Redesigning an antibody against a CPS-53 prophage protein

The target, a CPS-53 (KpLE1) prophage protein from Enterobacteriaceae: MNYIYSATTNSFYPLEMKEDYTQADSWPDDAIEVDEQVYIEFSGLPPKGKIRIAGENGFPAWSEIPPPNT

The starting antibody Fv: VH: EVQLLESGGGVVQPGGSLRLSCAASGFRFNQYDMNWVRQAPGRGLEWVSAISPLGKYTYYADSVKGRFTISRDNSKNTLYLQMNSLRAEDTAVYYCAKLYSKTGGGPDIFYFDYWGQGTLVTVSS VL: DIVMTQSPLSLPVTPGEPASISCRSSQSLVDVYGVNRLDWYLQKPGQSPQLLIYLASTRASGVPDRFSGSGSGTDFTLKISRVEAEDVGVYYCMQPLEWPLTFGQGTRLEIK

In silico complex, binder last:
């Protein structure tokens, strides 16, 4: 199954559901196709203390959740 | 149809070992966090351990850390729990549980959508 | 670890009457996006747990609309507007915000 990632929405979308999201006006403009393993690693509950962010070249990455200000 | 079937439970003495298995079918096993949750007789649910979809991350409750090892074999759609140095307080029904995940079009969603029927582990002399 | 505390632990109810179960967490369950990460599960006698509510207030597929979830931050409530005999069992809250995942102690709902 093919997935896309949108850095703008920080979300994954199954390519097979493009028509459904387009009809709901929610398919992202900056979609890039990602390997299934990228989807699998970054779409689950984040590792402890981490959050998914848009990383380099529009791909997902894990970042540390910032501590509260002082 | 999603199915999770635990096996490997039994009676062991304190200090003994058991290996639990959970055979999964009806979904793409390698896409989901898999979990062990236990329930001592007459007691509440206690989360025990989890493993990420490709096995990169593992997590343990403090009560089992250092004694239990979670693993998965995605080619066999099977989740495992190796339990060593068993104690009386480890006596419980052990459930295999699938953590559903979805992203896109709204907030990410995580919940346990399917549970097995459980396998009983009894640790007694 | 996030501690989840339920009350009451035992809840006898007359059929047809409402029931309310409280869940309090030791830390806010609001994630960095403002979403409350709280599930409710029901374990009927002799069965595995089943999901009732996720994201604090969203009913899972097939769950009757007499079940509703509310609350935010550290205080959450499950309500049953009219208890039926099939609602008997133990209700658990659970936080899927961070590892380790943690459950409340359970609330046993019984018909009196």
């Amino acid at each position: 199954m093919n997935y896309i990632y949108s850095a703008t929405t920080n979300s994954f979308y199954p390519l097979e559901m493009k028509e459904d999201y387009t009809q709901a006006d929610s398919w992202p403009d900056d979609a890039i196709e990602v390997d299934e393993q990228v989807y699998i690693e970054f779409s689950g509950l984040p590792p402890k203390g981490k959050i998914r962010i848009a990383g380099e070249n529009g791909f997902p990455a894990w970042s540390e959740i910032p501590p509260p200000n002082t | 149809e999603v199915q999770l079937l635990e096996s490997g439970g039994g009676v062991v003495q304190p200090g003994g070992s058991l290996r639990l298995s959970c055979a999964a079918s009806g979904f793409r096993f390698n896409q989901y966090d898999m979990n062990w949750v236990r329930q001592a007789p007459g007691r509440g649910l206690e989360w025990v351990s989890a493993i990420s979809p490709l096995g990169k991350y593992t997590y343990y409750a403090d009560s089992v850390k250092g004694r239990f090892t979670i693993s998965r074999d995605n080619s066999k759609n099977t989740l495992y729990l190796q339990m060593n140095s068993l104690r009386a307080e480890d006596t419980a029904v052990y459930y295999c549980a699938k953590l559903y995940s979805k992203t896109g079009g709204g907030p990410d969603i995580f919940y346990f959508d399917y549970w097995g029927q459980g396998t009983l582990v009894t640790v007694s002399s | 670890d996030i501690v989840m505390t339920q009350s009451p632990l035992s809840l006898p109810v007359t059929p047809g009457e409402p029931a309310s179960i409280s869940c309090r967490s030791s830390q806010s369950l609001v994630d960095v996006y403002g979403v409350n990460r709280l599930d409710w599960y029901l374990q009927k006698p002799g069965q595995s747990p089943q999901l009732l509510i996720y994201l604090a207030s969203t009913r899972a597929s097939g769950v009757p609309d007499r079940f509703s979830g509310s609350g935010s931050g550290t205080d959450f409530t499950l309500k049953i507007s009219r208890v039926e005999a099939e609602d008997v069992g133990v209700y658990y809250c659970m936080q899927p915000l961070e590892w380790p995942l943690t459950f409340g102690q359970g609330t046993r709902l019984e018909i009196k």

The site spans a target helix (E36 to E41), the following loop (S43 to K48), and strands carrying F12, I51 and R52. Antibody residues are marked heavy-chain or light-chain and numbered sequentially along each chain; unmarked residues belong to the target. Every structure and every effect on binding described here comes from computation, not experiment. Each mutant is made from the current lead, the best design so far, and compared with it.

1. The first replacement is heavy-chain S101->K in CDR-H3, where the serine only grazes S43 and G44. The predicted outcome for binding is a gain, and the mutant becomes the current lead. The lysine lies against Y39 and S43 and hydrogen-bonds to S43. Its length probably lets it reach the end of the target helix, which serine could not engage.

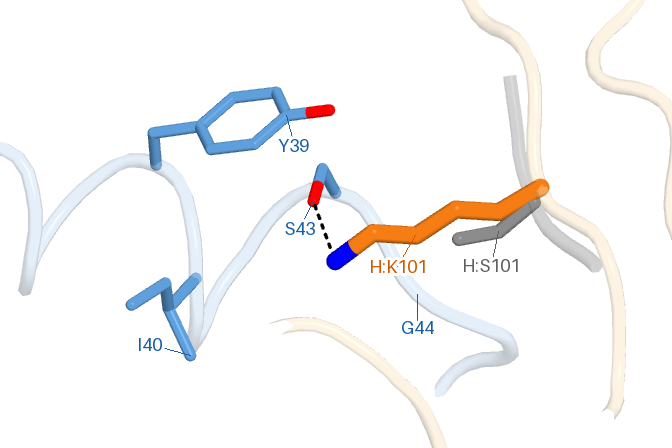
Heavy-chain S101->K beside Y39, I40, S43 and G44, with the old side chain gray, the new one orange and target residues blue. In every panel, a dashed line is a polar contact in that particular model; the discussion ignores those that don't recur across predictions.

2. This mutant combines heavy-chain P53->E in CDR-H2 with light-chain Y33->L in CDR-L1. The proline rests on I40; the tyrosine contacts I51 and hydrogen-bonds to N10 and the R52 backbone. The pair yields a looser predicted binder and is dropped. The glutamate still meets I40, but the leucine makes no lasting contact, and heavy-chain Q31 loses its hydrogen bond to E36. Either the missing tyrosine or a charge beside hydrophobic I40 could be responsible.

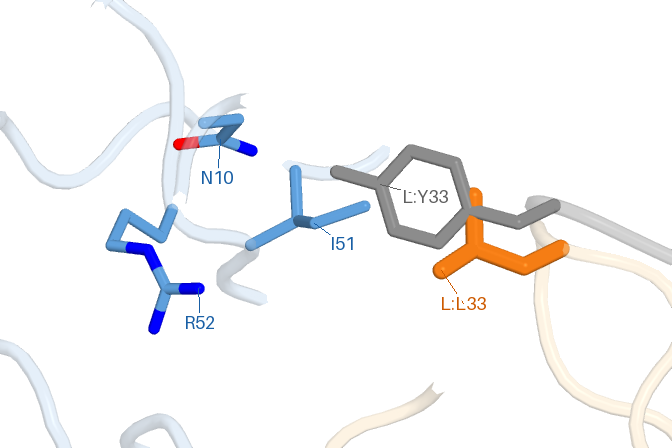
Light-chain Y33->L with target N10, I51 and R52.

3. Two changes are made: heavy-chain K101->T, removing the lysine that meets Y39 and S43, and light-chain Y33->F, removing the hydroxyl of the tyrosine that meets N10, I51 and R52. The modelled outcome is a decline, so neither is kept. Threonine touches only G44, and phenylalanine retains I51 without the hydrogen bonds. Both positions give up polar contacts, so the cost cannot be assigned to either alone.

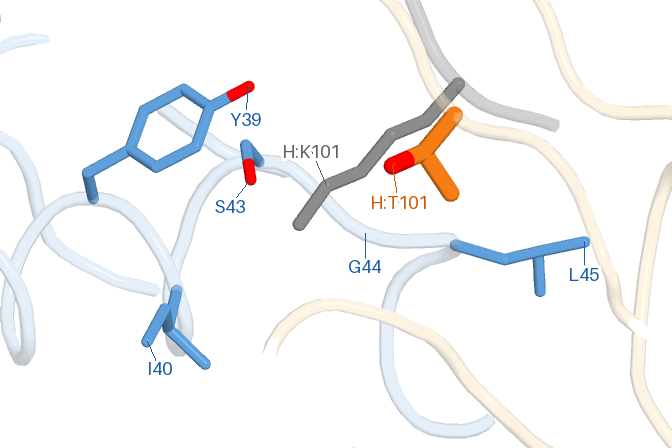
Heavy-chain K101->T with target Y39, I40, S43, G44 and L45.

4. Light-chain W99->M replaces a CDR-L3 tryptophan that covers L45 and P47 and hydrogen-bonds to the P46 backbone. Computed affinity decreases, and the tryptophan stays. Methionine merely brushes L45 and K48, and a new bond from the heavy-chain G105 backbone to Y13 does not compensate. This loop seems to favor an indole, which offers a broad face and a hydrogen-bond donor together.

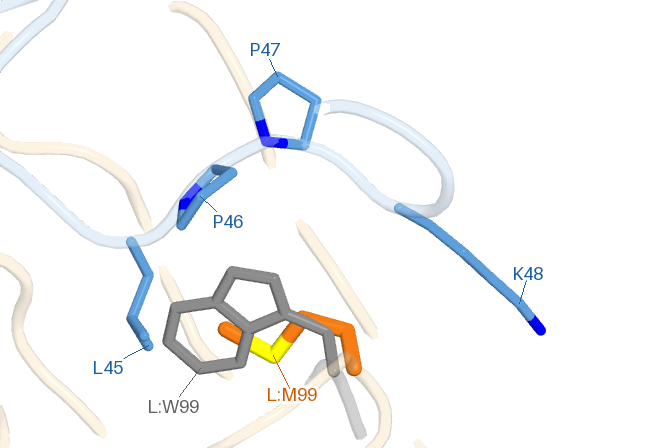
Light-chain W99->M with target L45, P46, P47 and K48.

5. Heavy-chain Y57->P exchanges a CDR-H2 ring that leans on P47. Next to the current lead, this mutant is expected to bind worse, and it is set aside. The proline makes no lasting contact. Heavy-chain K56 also loses its salt bridge to E41, and light-chain W99 its hold on P46 and P47. The tyrosine may support its neighbors, although proline's backbone constraint could also disturb them.

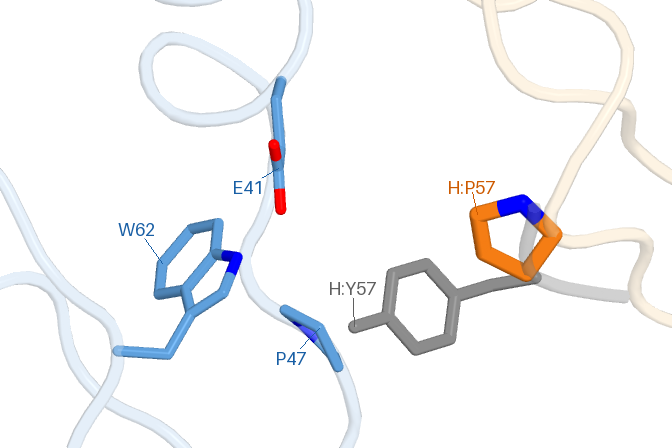
Heavy-chain Y57->P with target E41, P47 and W62.

6. Heavy-chain Y57->V replaces the same tyrosine over P47. Predicted affinity falls, and the lead is unchanged. Valine fails to reach the target, and the same neighboring contacts disappear, although light-chain V32 picks up I65 and light-chain E98 picks up K48. Since valine lacks proline's special constraint, the missing aromatic ring is the likelier explanation for both results.

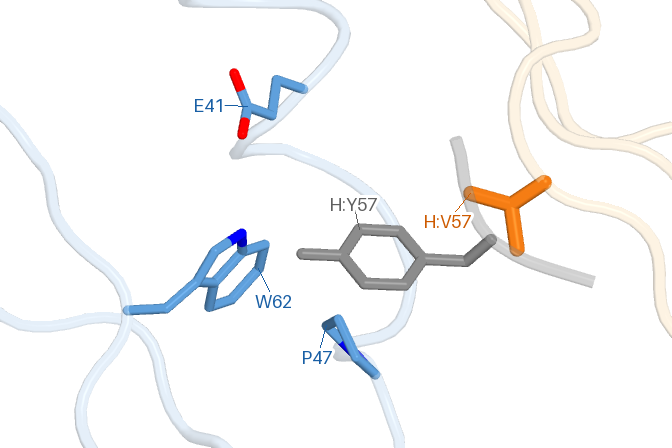
Heavy-chain Y57->V with target E41, P47 and W62.

7. Heavy-chain Q31->Y alters a CDR-H1 glutamine that hydrogen-bonds to E36 and touches I40. Against the current lead, the computed outcome is a gain, and the replacement is carried forward. Tyrosine preserves the bond to E36 while lying against Y3, E36, Y39 and I40. Heavy-chain K101 also gains a bond to the I40 backbone. The ring probably helps by covering more of the helix without sacrificing a polar partner.

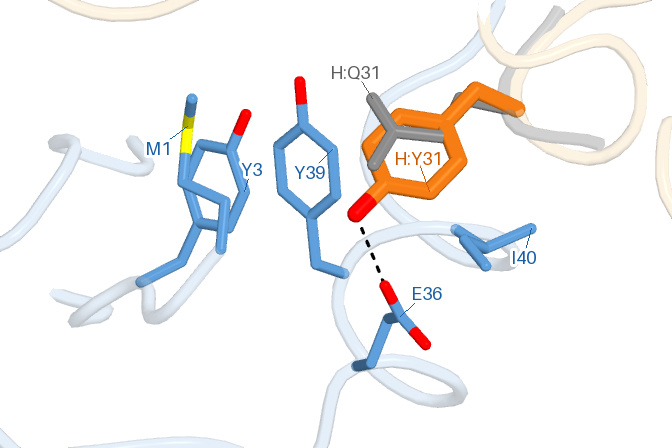
Heavy-chain Q31->Y with target Y3, E36, Y39 and I40.

8. Heavy-chain T103->S in CDR-H3 is paired with light-chain V32->Y in CDR-L1. The threonine touches F12 and S43 and bonds to the F12 backbone; the valine touches I51. Together they yield a tighter predicted binder, and both enter the lead. Serine contacts F12 and hydrogen-bonds to Y39, while heavy-chain G104 now pairs with F12 backbone to backbone. The tyrosine spans I51 and I65. A better-seated CDR-H3, wider hydrophobic coverage, or both may explain the gain.

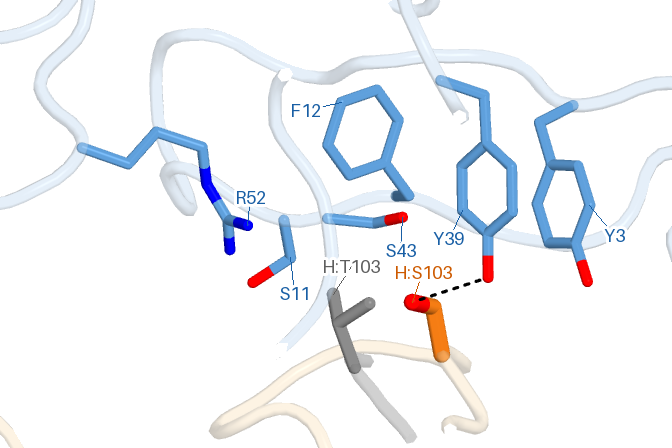
Heavy-chain T103->S with target S11, F12, Y39 and S43.

9. The next change is heavy-chain L99->G, at a CDR-H3 leucine that meets L45. The modelled outcome is a steep decline, and the leucine is retained. Glycine offers L45 nothing. Heavy-chain S103 also loses F12 and light-chain W99 loses P47, though the heavy-chain G105 backbone gains a bond to Y13. Removing the side chain plausibly leaves a cavity and loosens the loop, spreading the damage.

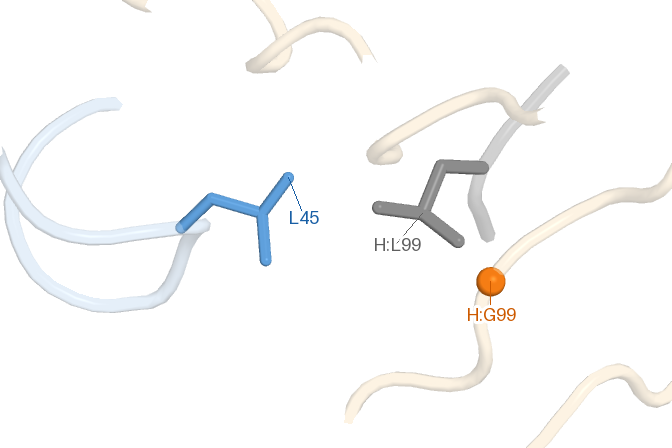
Heavy-chain L99->G with target L45.

10. Heavy-chain L54->Q replaces a CDR-H2 leucine lying against Q37 and I40. Predicted affinity roughly matches that of the current lead, which stands. Glutamine keeps the I40 contact and loses Q37, suggesting that this position tolerates a polar side chain of similar size.

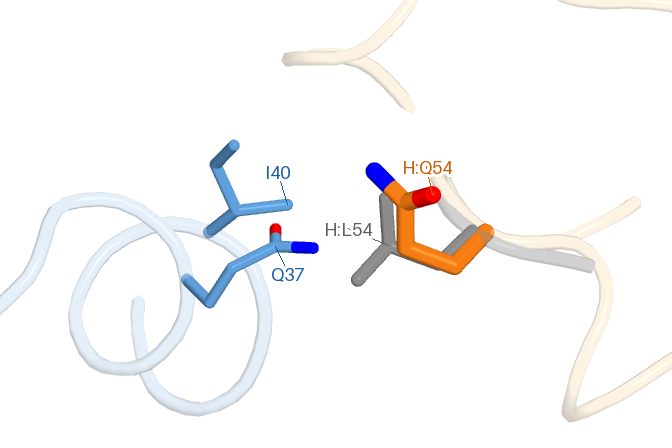
Heavy-chain L54->Q with target Q37 and I40.

11. Light-chain L97->R changes a CDR-L3 leucine that only skims L45. The mutant is expected to bind about equally well and is not adopted. Arginine likewise skims L45, while heavy-chain D108 gains contact with G44. The new charge finds no target partner, probably because the position is peripheral.

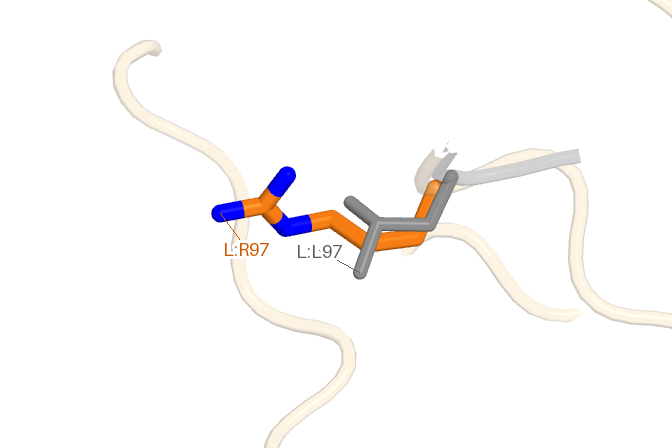
Light-chain L97->R, with no target residue close enough to be drawn.

12. Heavy-chain Y57->W returns to the tyrosine resting on P47. Computed affinity holds about steady, and the lead keeps its tyrosine. Tryptophan maintains the P47 contact. Read alongside the proline and valine mutants, this suggests that an aromatic face is what matters, with no evident reward for a larger one.

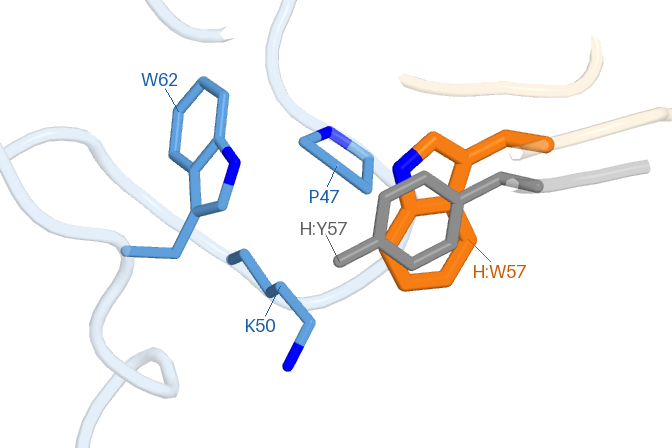
Heavy-chain Y57->W with target P47, K50 and W62.

13. Heavy-chain G105->S adds a side chain to a CDR-H3 glycine whose backbone hydrogen-bonds to that of F12. The predicted outcome is a wash, so the glycine remains. The serine loses that bond and only brushes Y21. The contacts do not explain why this costs so little.

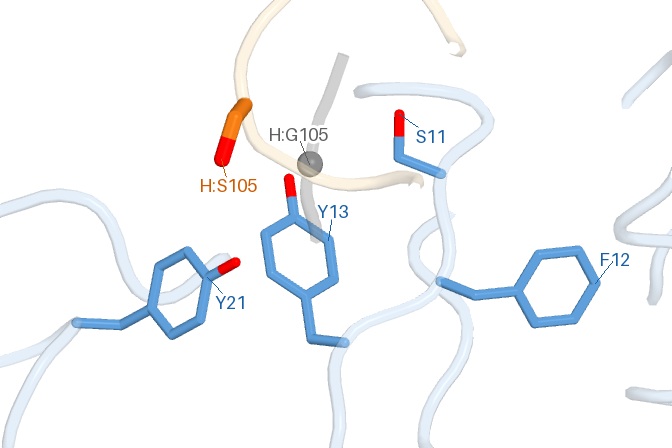
Heavy-chain G105->S with target S11, F12, Y13 and Y21.

14. This mutant combines heavy-chain Y31->I and heavy-chain S103->F. The tyrosine covers E36, Y39 and I40 and bonds to E36; the serine touches F12 and bonds to Y39. The pair yields a far looser predicted binder and is discarded. Isoleucine retains only I40, and phenylalanine meets Y3, P14 and Y39 but leaves F12. Neither side chain can hydrogen-bond, and light-chain W99 loses P46 and P47, hinting at a shifted fit. The two effects cannot be separated.

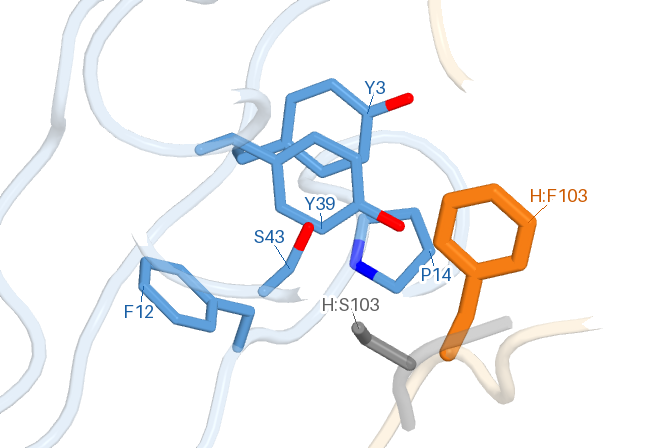
Heavy-chain S103->F with target Y3, F12, P14 and Y39.

15. Heavy-chain F110->Y adds a hydroxyl to a CDR-H3 ring that sits against G44 and L45. The modelled outcome is essentially no change, and the lead stands. Tyrosine makes the same contacts and no new hydrogen bond, so the ring appears to do the work.

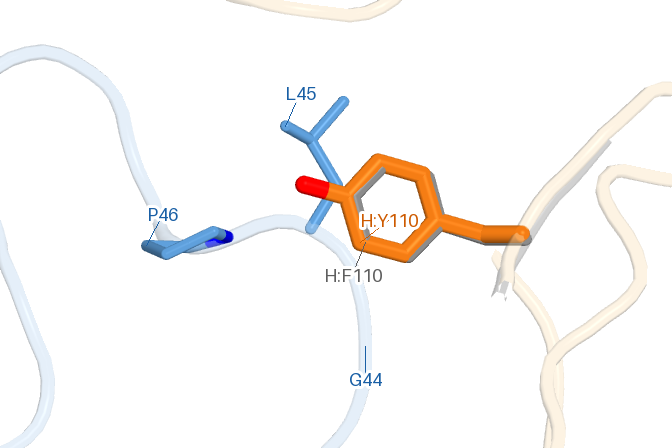
Heavy-chain F110->Y with target G44, L45 and P46.

The best design is mutant 8, carrying heavy-chain Q31->Y, S101->K and T103->S with light-chain V32->Y. It is predicted to bind far better than the starting antibody, with a confidently modelled interface.

Its sequence: VH: EVQLLESGGGVVQPGGSLRLSCAASGFRFNYYDMNWVRQAPGRGLEWVSAISPLGKYTYYADSVKGRFTISRDNSKNTLYLQMNSLRAEDTAVYYCAKLYKKSGGGPDIFYFDYWGQGTLVTVSS VL: DIVMTQSPLSLPVTPGEPASISCRSSQSLVDYYGVNRLDWYLQKPGQSPQLLIYLASTRASGVPDRFSGSGSGTDFTLKISRVEAEDVGVYYCMQPLEWPLTFGQGTRLEIK

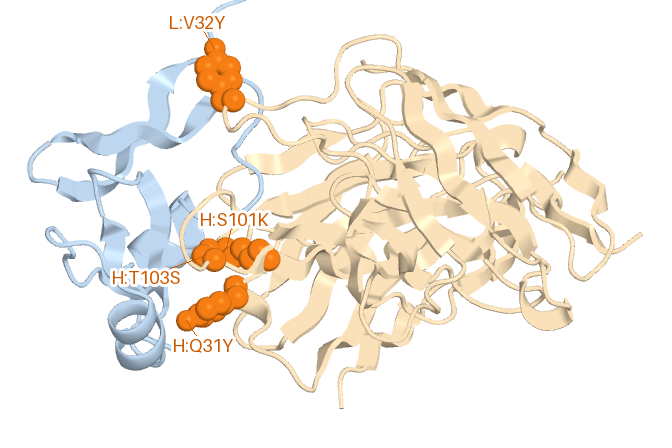
The final complex, with the target pale blue, the antibody pale orange and side chains that differ from the start as orange spheres.

Around the target's L45 to P47 loop, the predictions favor large hydrophobic side chains: leucine at heavy-chain 99, tryptophan at light-chain 99, and an aromatic ring at heavy-chain 57 and 110. Along the helix, they favor residues that combine surface contact with hydrogen bonding: tyrosine at heavy-chain 31 for E36, and lysine at heavy-chain 101 for S43 and the I40 backbone. Salt bridges from heavy-chain R28, K56 and D108 to E36, E41 and R52, respectively, accompany these contacts but were never tested directly.

Serine at heavy-chain 103, between F12 and Y39, and tyrosine at light-chain 32, over I51 and I65, are favored as a pair. Keeping light-chain Y33 is prudent, though it was only replaced in double mutants and is not among the final model's main contacts. Heavy-chain 54 and 105 and light-chain 97 tolerate the replacements tried. Above all, the predictions argue against shrinking the side chains around L45 and P47, and, less conclusively, against trading hydrogen-bonding residues near E36 and Y39 for purely hydrophobic ones.